# Side-chain replacements in a minibinder for a Hornefia FeS cluster biogenesis protein

The target is an FeS cluster biogenesis domain-containing protein from Hornefia.

Target sequence: MRKTDITLTENAREKIRELEIQGLYPRLILTKSGCCSYTFDIYPDKLRGSDELTDVEDVHFIVTPQVREFAPTLRVDYGRRGILKNFIVKAK

Starting binder: GPLPPPRRVIEPGPDGRLRERPYVDKNAFVAWVLAQISDPEVRRRVVRHAEALSDEEFREIYAFFEANAGKLPRYSGSGPPSPPAVQAFLDLLR

Every structure and binding outcome here comes from computation, not experiment.

## Mutant 1: D55R

Binder Asp55 sits in helix 3 of a starting design that cannot be placed reliably on the target. D55R is predicted to bind more tightly and becomes the template, the best design so far and the basis for further replacements. Arg55 rests against target Tyr43, plausibly because an aromatic ring suits a flat, positive guanidinium better than a carboxylate.

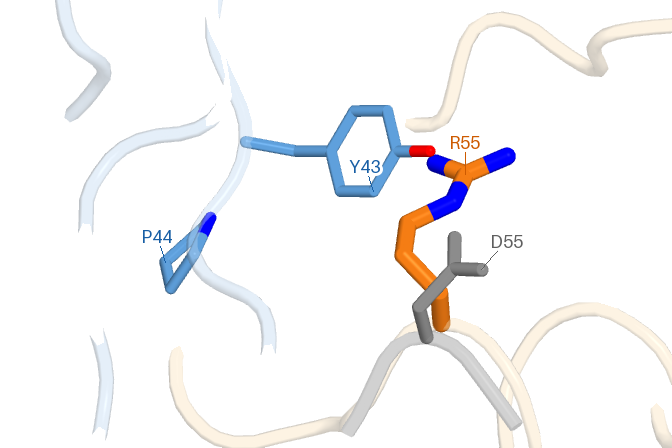
D55R with target Tyr43 and Pro44, showing the old side chain in gray, the new in orange and target residues in blue. Dashes in these pictures mark polar contacts in a single prediction; a bond that most other predictions lack is treated as absent in the text.

## Mutant 2: R8E + L18P

In binder strand 1, Arg8 pairs its backbone with target Lys32; in strand 2, Leu18 leans on target Gln66. This set is predicted to outperform the template and is carried forward. Glu8 keeps the pairing, Pro18 only grazes Gln66, and binder Tyr23 gains contact with target Asp41. An acid may suit the nearby lysine, though neither replacement is tested alone.

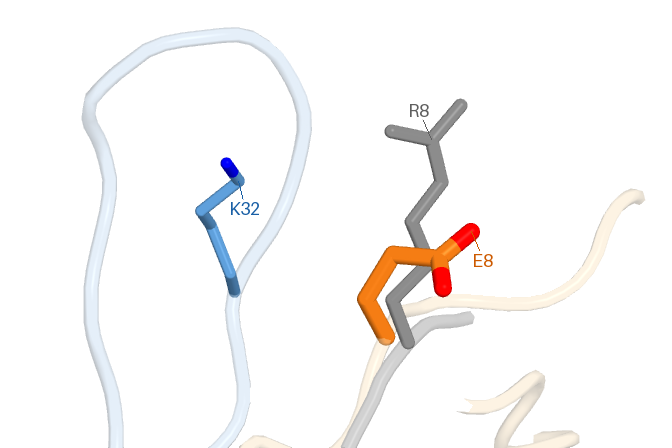
R8E beside target Lys32.

## Mutant 3: V9A + R59A

Binder Val9, in strand 1, touches target Ile29, while Arg59 in helix 3 has no lasting contact. The outcome is a predicted gain in binding, making this the template. Ala9 skims target Ile29, Leu30 and Thr31, and binder Arg21 regains a hydrogen bond to target Tyr43. A smaller side chain may let the strand settle, but R59A could also contribute.

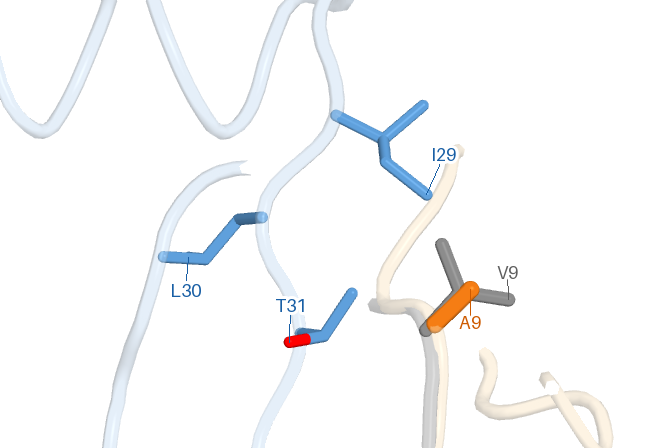
V9A with target Ile29, Leu30 and Thr31.

## Mutant 4: E11P

Binder Glu11, in strand 1, just reaches target Gln66. The replacement sharply reduces predicted affinity, and no reliable binding arrangement remains. Proline lacks a backbone NH and restricts geometry, so it probably distorts the strand that pairs with the target.

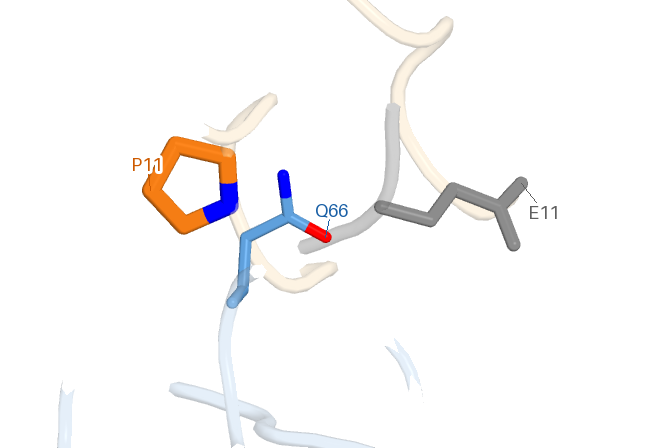
E11P laid onto the template's pose, with target Gln66.

## Mutant 5: V47A

Binder Val47, in helix 2, lies against target Ile83. V47A leaves the modelled hold about as it was and is not adopted. Ala47 scarcely reaches Ile83, and binder Arg55 takes over from Arg21 in hydrogen bonding to target Tyr43. Valine's extra bulk appears dispensable.

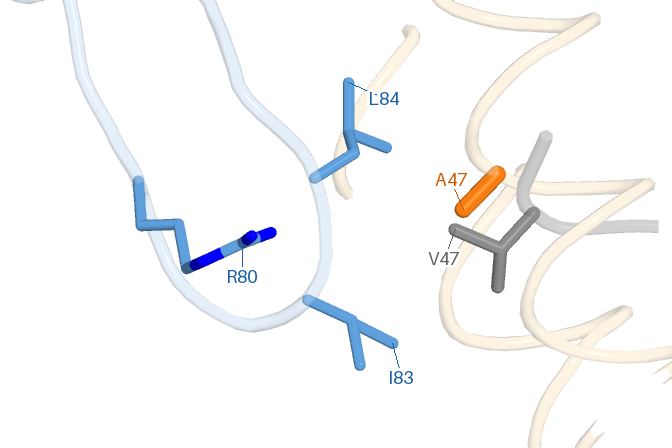
V47A with target Arg80, Ile83 and Leu84.

## Mutant 6: E11Q + N27Y + V30I

Binder Glu11 grazes target Gln66; in helix 1, Asn27 hydrogen bonds to the backbone of target Arg81 and Val30 meets target Leu84. The prediction is far looser binding, so the template stays. No dependable complex emerges. Larger side chains might crowd helix 1, but there are no contacts to confirm this.

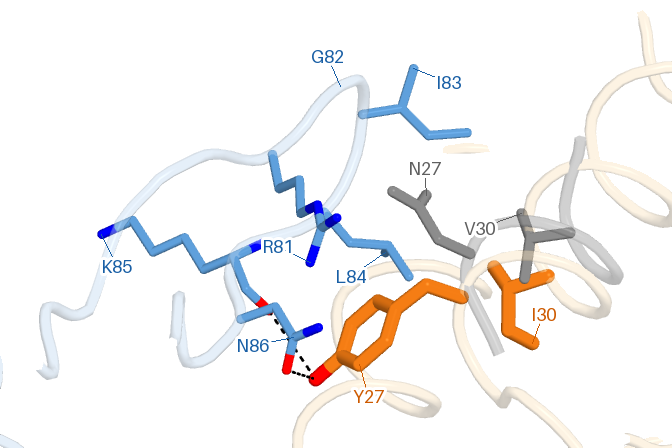
N27Y + V30I with the target stretch from Arg81 to Asn86.

## Mutant 7: P80R

Binder Pro80 lies in a loop without a steady target partner. The mutant roughly matches the template in predicted binding and is set aside. Arginine finds no partner either, which likely explains the indifference.

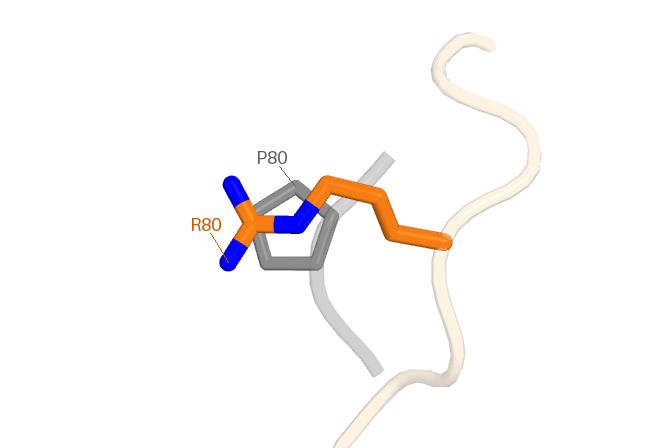
P80R, with the old binder laid onto the new pose and no target residue near enough to draw.

## Mutant 8: A9G + E20W + V47I

Binder Ala9 skims target Ile29 to Thr31, Glu20 in strand 2 forms a salt bridge with target Lys32, and Val47 touches target Ile83. The outcome is a predicted loss of binding. Gly9 and Ile47 keep their partners, while Trp20 lies against target Lys32 and Tyr38 without the salt bridge. That missing charge, or glycine's flexibility, may be the cost.

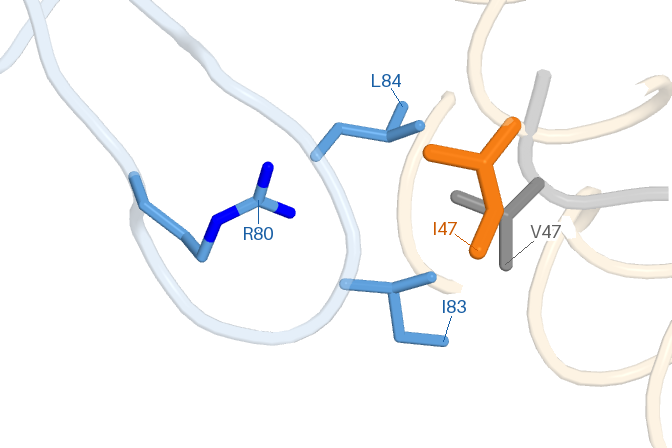
V47I with target Arg80, Ile83 and Leu84.

## Mutant 9: V47A + A69P + L72P

Binder Val47 contacts target Ile83; loop residues Ala69 and Leu72 have no regular partners. These replacements enhance predicted affinity and form the new template. Ala47 now sits against Ile83, and binder Asn27 hydrogen bonds to target Asn86. Since V47A alone is neutral, the prolines probably matter, perhaps by stiffening the loop.

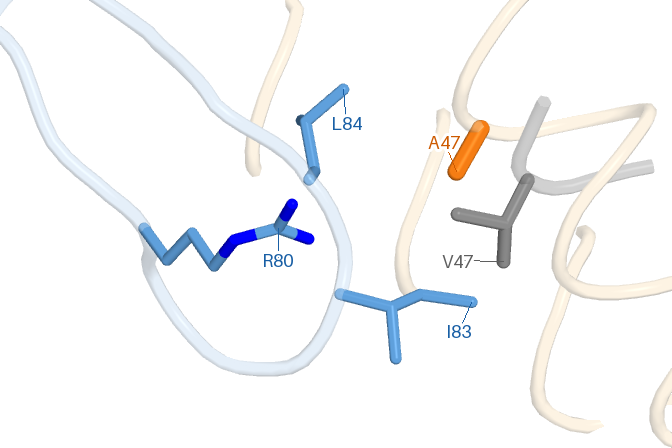
V47A beside target Arg80, Ile83 and Leu84.

## Mutant 10: E11Q + E20H

Binder Glu11 brushes target Gln66, and Glu20 pairs with the charge of target Lys32. Replacing both leaves the modelled hold much looser. Gln11 reaches target Ile29 and Tyr43, but His20 disengages and binder Arg7 loses its packing along target Thr31 to Ser33. The broken salt bridge is a plausible contributor.

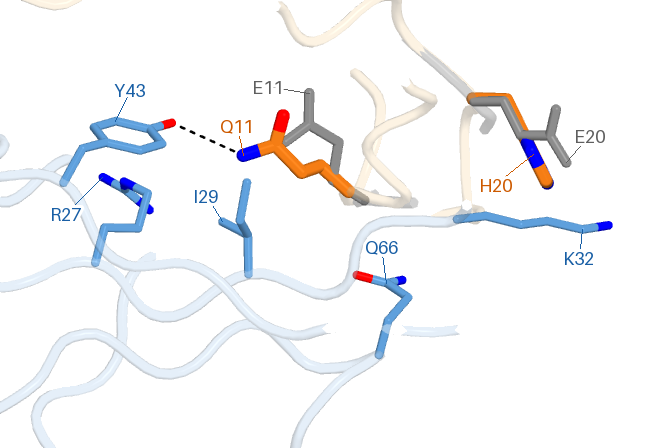
E11Q + E20H with target Arg27, Ile29, Lys32, Tyr43 and Gln66.

## Mutant 11: R7E + E11I + N27Q

Binder Arg7, in strand 1, hydrogen bonds to target Thr31, Thr39 and the Ser37 backbone; Glu11 grazes target Gln66, and Asn27 bonds to target Asn86. This mutant is expected to bind far more loosely. Of Arg7's hydrogen bonds, Glu7 retains only the one to Thr31. Ile11 and Gln27 find new partners, but binder Ile10 loses its backbone bond to target Leu30, suggesting disturbed strand pairing.

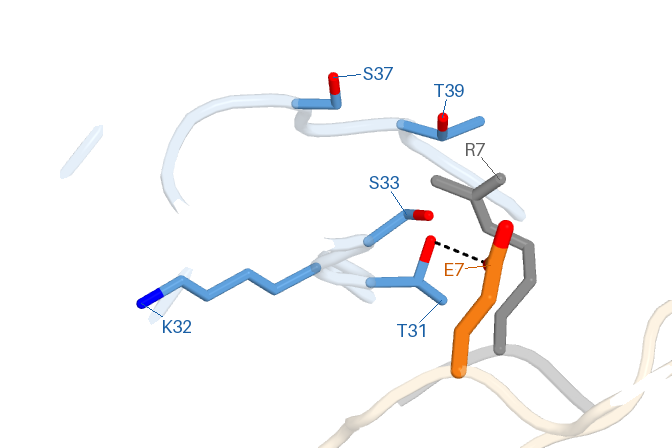
R7E with target Thr31, Lys32, Ser33, Ser37 and Thr39.

## Mutant 12: E20L + N27P + E51A

Binder Glu20 and Asn27 engage target Lys32 and Asn86, respectively, while Glu51 in helix 2 touches target Leu84 and bonds to the Lys85 backbone. The set is predicted to underperform the template badly. Leu20 touches Lys32 without a salt bridge, Pro27 makes only glancing contact, and Ala51 makes none that persists. Removing these polar interactions together probably explains the drop.

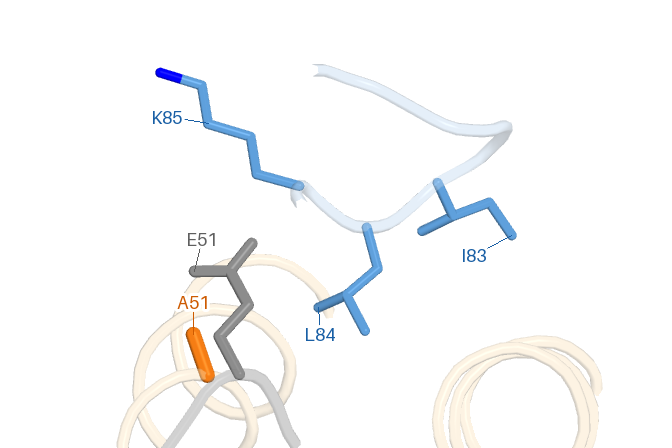
E51A with target Ile83, Leu84 and Lys85.

## Mutant 13: P18T + E51Y

Binder Pro18 rests on target Gln66, and Glu51 on target Leu84 and Lys85. The outcome is a large loss of predicted binding. Thr18 hydrogen bonds to Gln66 and Tyr51 to target Lys15 and Tyr78, while binder Arg7 sheds contacts. The new bonds may come at the expense of the overall fit.

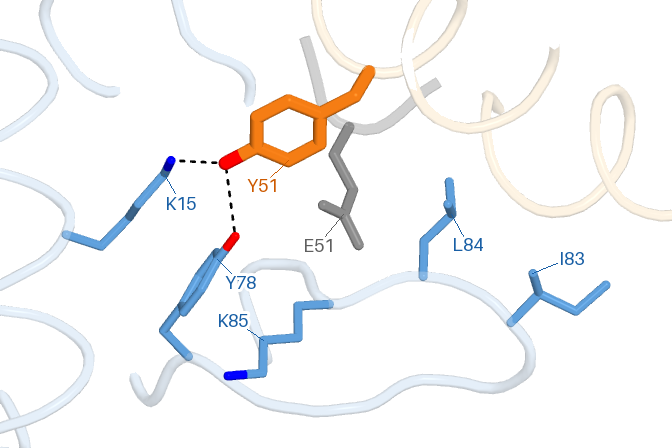
E51Y with target Lys15, Tyr78, Ile83, Leu84 and Lys85.

## Mutant 14: A9R + Y23E + R55K

Binder Ala9 skims target Ile29 to Thr31; Tyr23 in strand 2 covers target Ile29, Thr31, Asp41 and Tyr43; and Arg55 bonds to that same Tyr43. These replacements greatly reduce predicted affinity, leaving no credible placement. Trading a broad ring for an acid near Asp41 is a likely problem, though the other changes may share the blame.

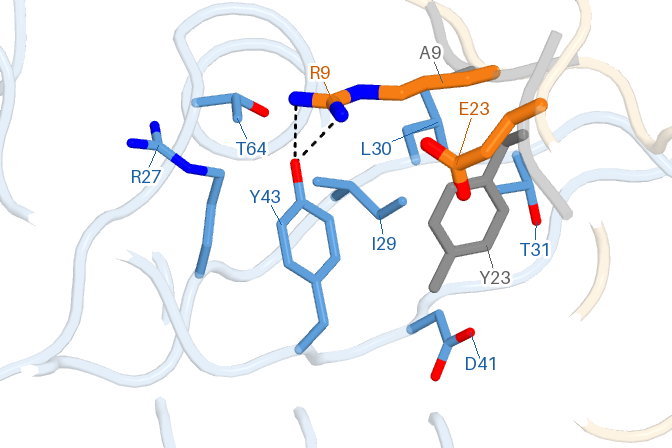
A9R + Y23E with target residues including Ile29, Thr31, Asp41 and Tyr43.

## Mutant 15: E56R

Binder Glu56, in helix 3, has no persistent target contact. E56R leaves the computed hold looser, and the template stands. Arg56 also lacks a partner. Binder Arg7 and Glu20 lose packing against target Lys32, but the contacts do not reveal why.

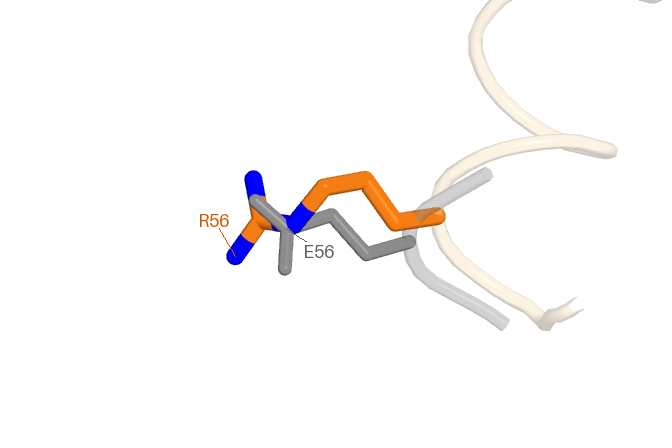
E56R, with no target residue close enough to draw.

## Mutant 16: E56R + F58L + S82P

Binder Glu56 and Phe58 in helix 3, and Ser82 in a loop, all lack steady target partners. The mutant is predicted to bind more tightly and becomes the template. The new residues also stay off the interface, while binder Glu51 trades its backbone bond with target Lys85 for a bond to target Tyr78. Because E56R alone is unfavorable, F58L, S82P or both presumably help indirectly.

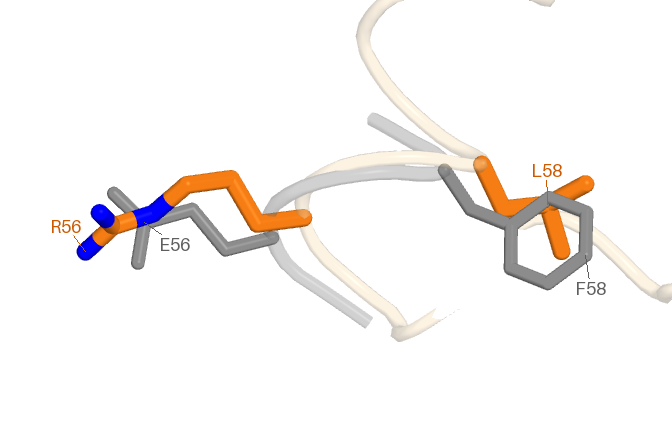
E56R + F58L, with no target residue within drawing range.

## Mutant 17: E11M + K26R + R55W

Binder Glu11 brushes target Gln66, Lys26 in helix 1 touches target Leu84, and Arg55 both lies against and hydrogen bonds to target Tyr43. In predicted binding, this set falls far below the template. Met11 reaches target Ile29 and Thr64, and Arg26 bonds to target Lys85 and Asn86. Trp55 keeps the packing but lacks arginine's bond and charge, which may contribute.

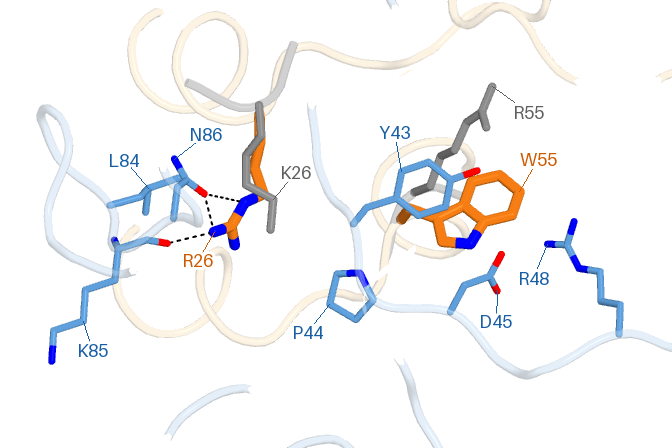
R55W + K26R with target residues including Tyr43, Leu84, Lys85 and Asn86.

## Mutant 18: R43Y + R55H

Binder Arg43, in helix 2, grazes target Ile83, while Arg55 engages target Tyr43. The outcome is a steep predicted loss of binding. The new tyrosine still only grazes Ile83, and His55 meets target Tyr43 without a hydrogen bond. This again suggests a preference for arginine at 55, without isolating it.

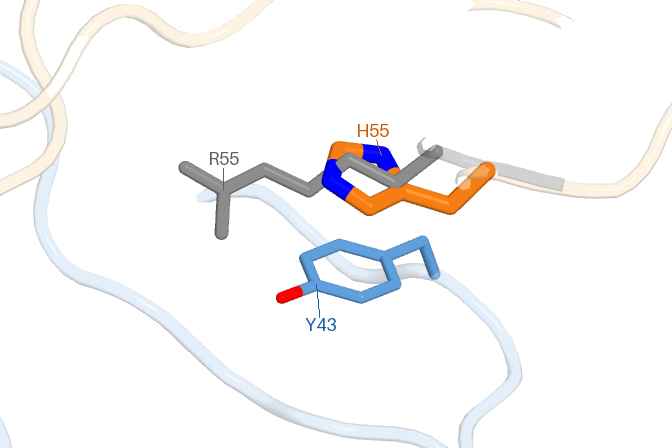
R55H beside target Tyr43.

## Mutant 19: R7H

Binder Arg7 lies along target Thr31 to Ser33, bonding to target Thr31, Ser37 and Thr39. The replacement is about neutral for predicted affinity and is not kept. His7 touches only Ser33. Arg7's many contacts therefore seem dispensable, and their loss in earlier mutants may be a symptom of poor fit.

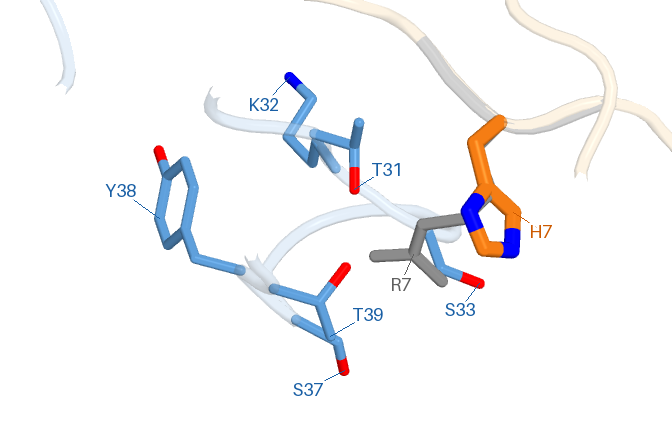
R7H with target Thr31, Lys32, Ser33, Ser37, Tyr38 and Thr39.

## The final design

Mutant 16 is the best overall, with a confidently modelled interface and far better predicted binding than the start. It carries R8E + V9A + L18P + V47A + D55R + E56R + F58L + R59A + A69P + L72P + S82P.

Final binder: GPLPPPREAIEPGPDGRPRERPYVDKNAFVAWVLAQISDPEVRRRVARHAEALSRRELAEIYAFFEANPGKPPRYSGSGPPPPPAVQAFLDLLR

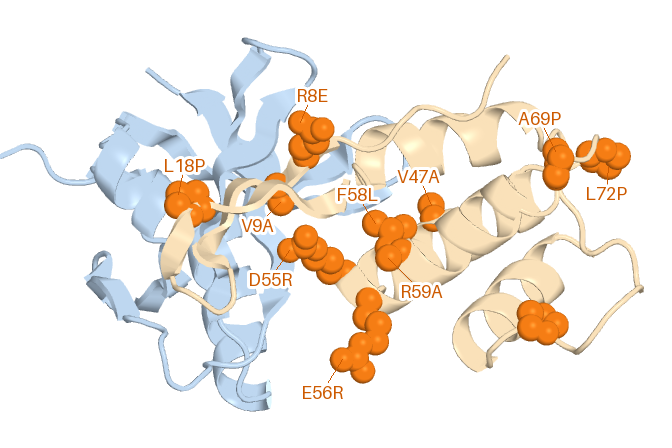
The final complex, with the target pale blue, the binder pale orange and side chains that differ from the start as orange spheres.

## What this target wants

The predictions favor a binder strand whose backbone, at positions 8 and 10, pairs with target Lys32 and Leu30, supported by alanine at 9, hydrophobic Ile10 and an acid at 20 facing Lys32. Around target Asp41 and Tyr43, they favor tyrosine at 23 and arginine at 55, the only replacement that helps when tested alone.

Target Ile83 and Leu84 take nonpolar contact from binder Val30, Leu34, Ala47 and the stem of Lys26. Beside them, polar binder Asn27 and Glu51 bond to target Asn86 and Tyr78. Prolines in binder loops away from the interface accompany predicted gains.

The predictions disfavor proline at binder position 11. On the weaker evidence of combined replacements, they also disfavor other changes to Glu11 and giving up Glu20, Tyr23, Asn27, Glu51 or Arg55, even when new contacts appear in exchange.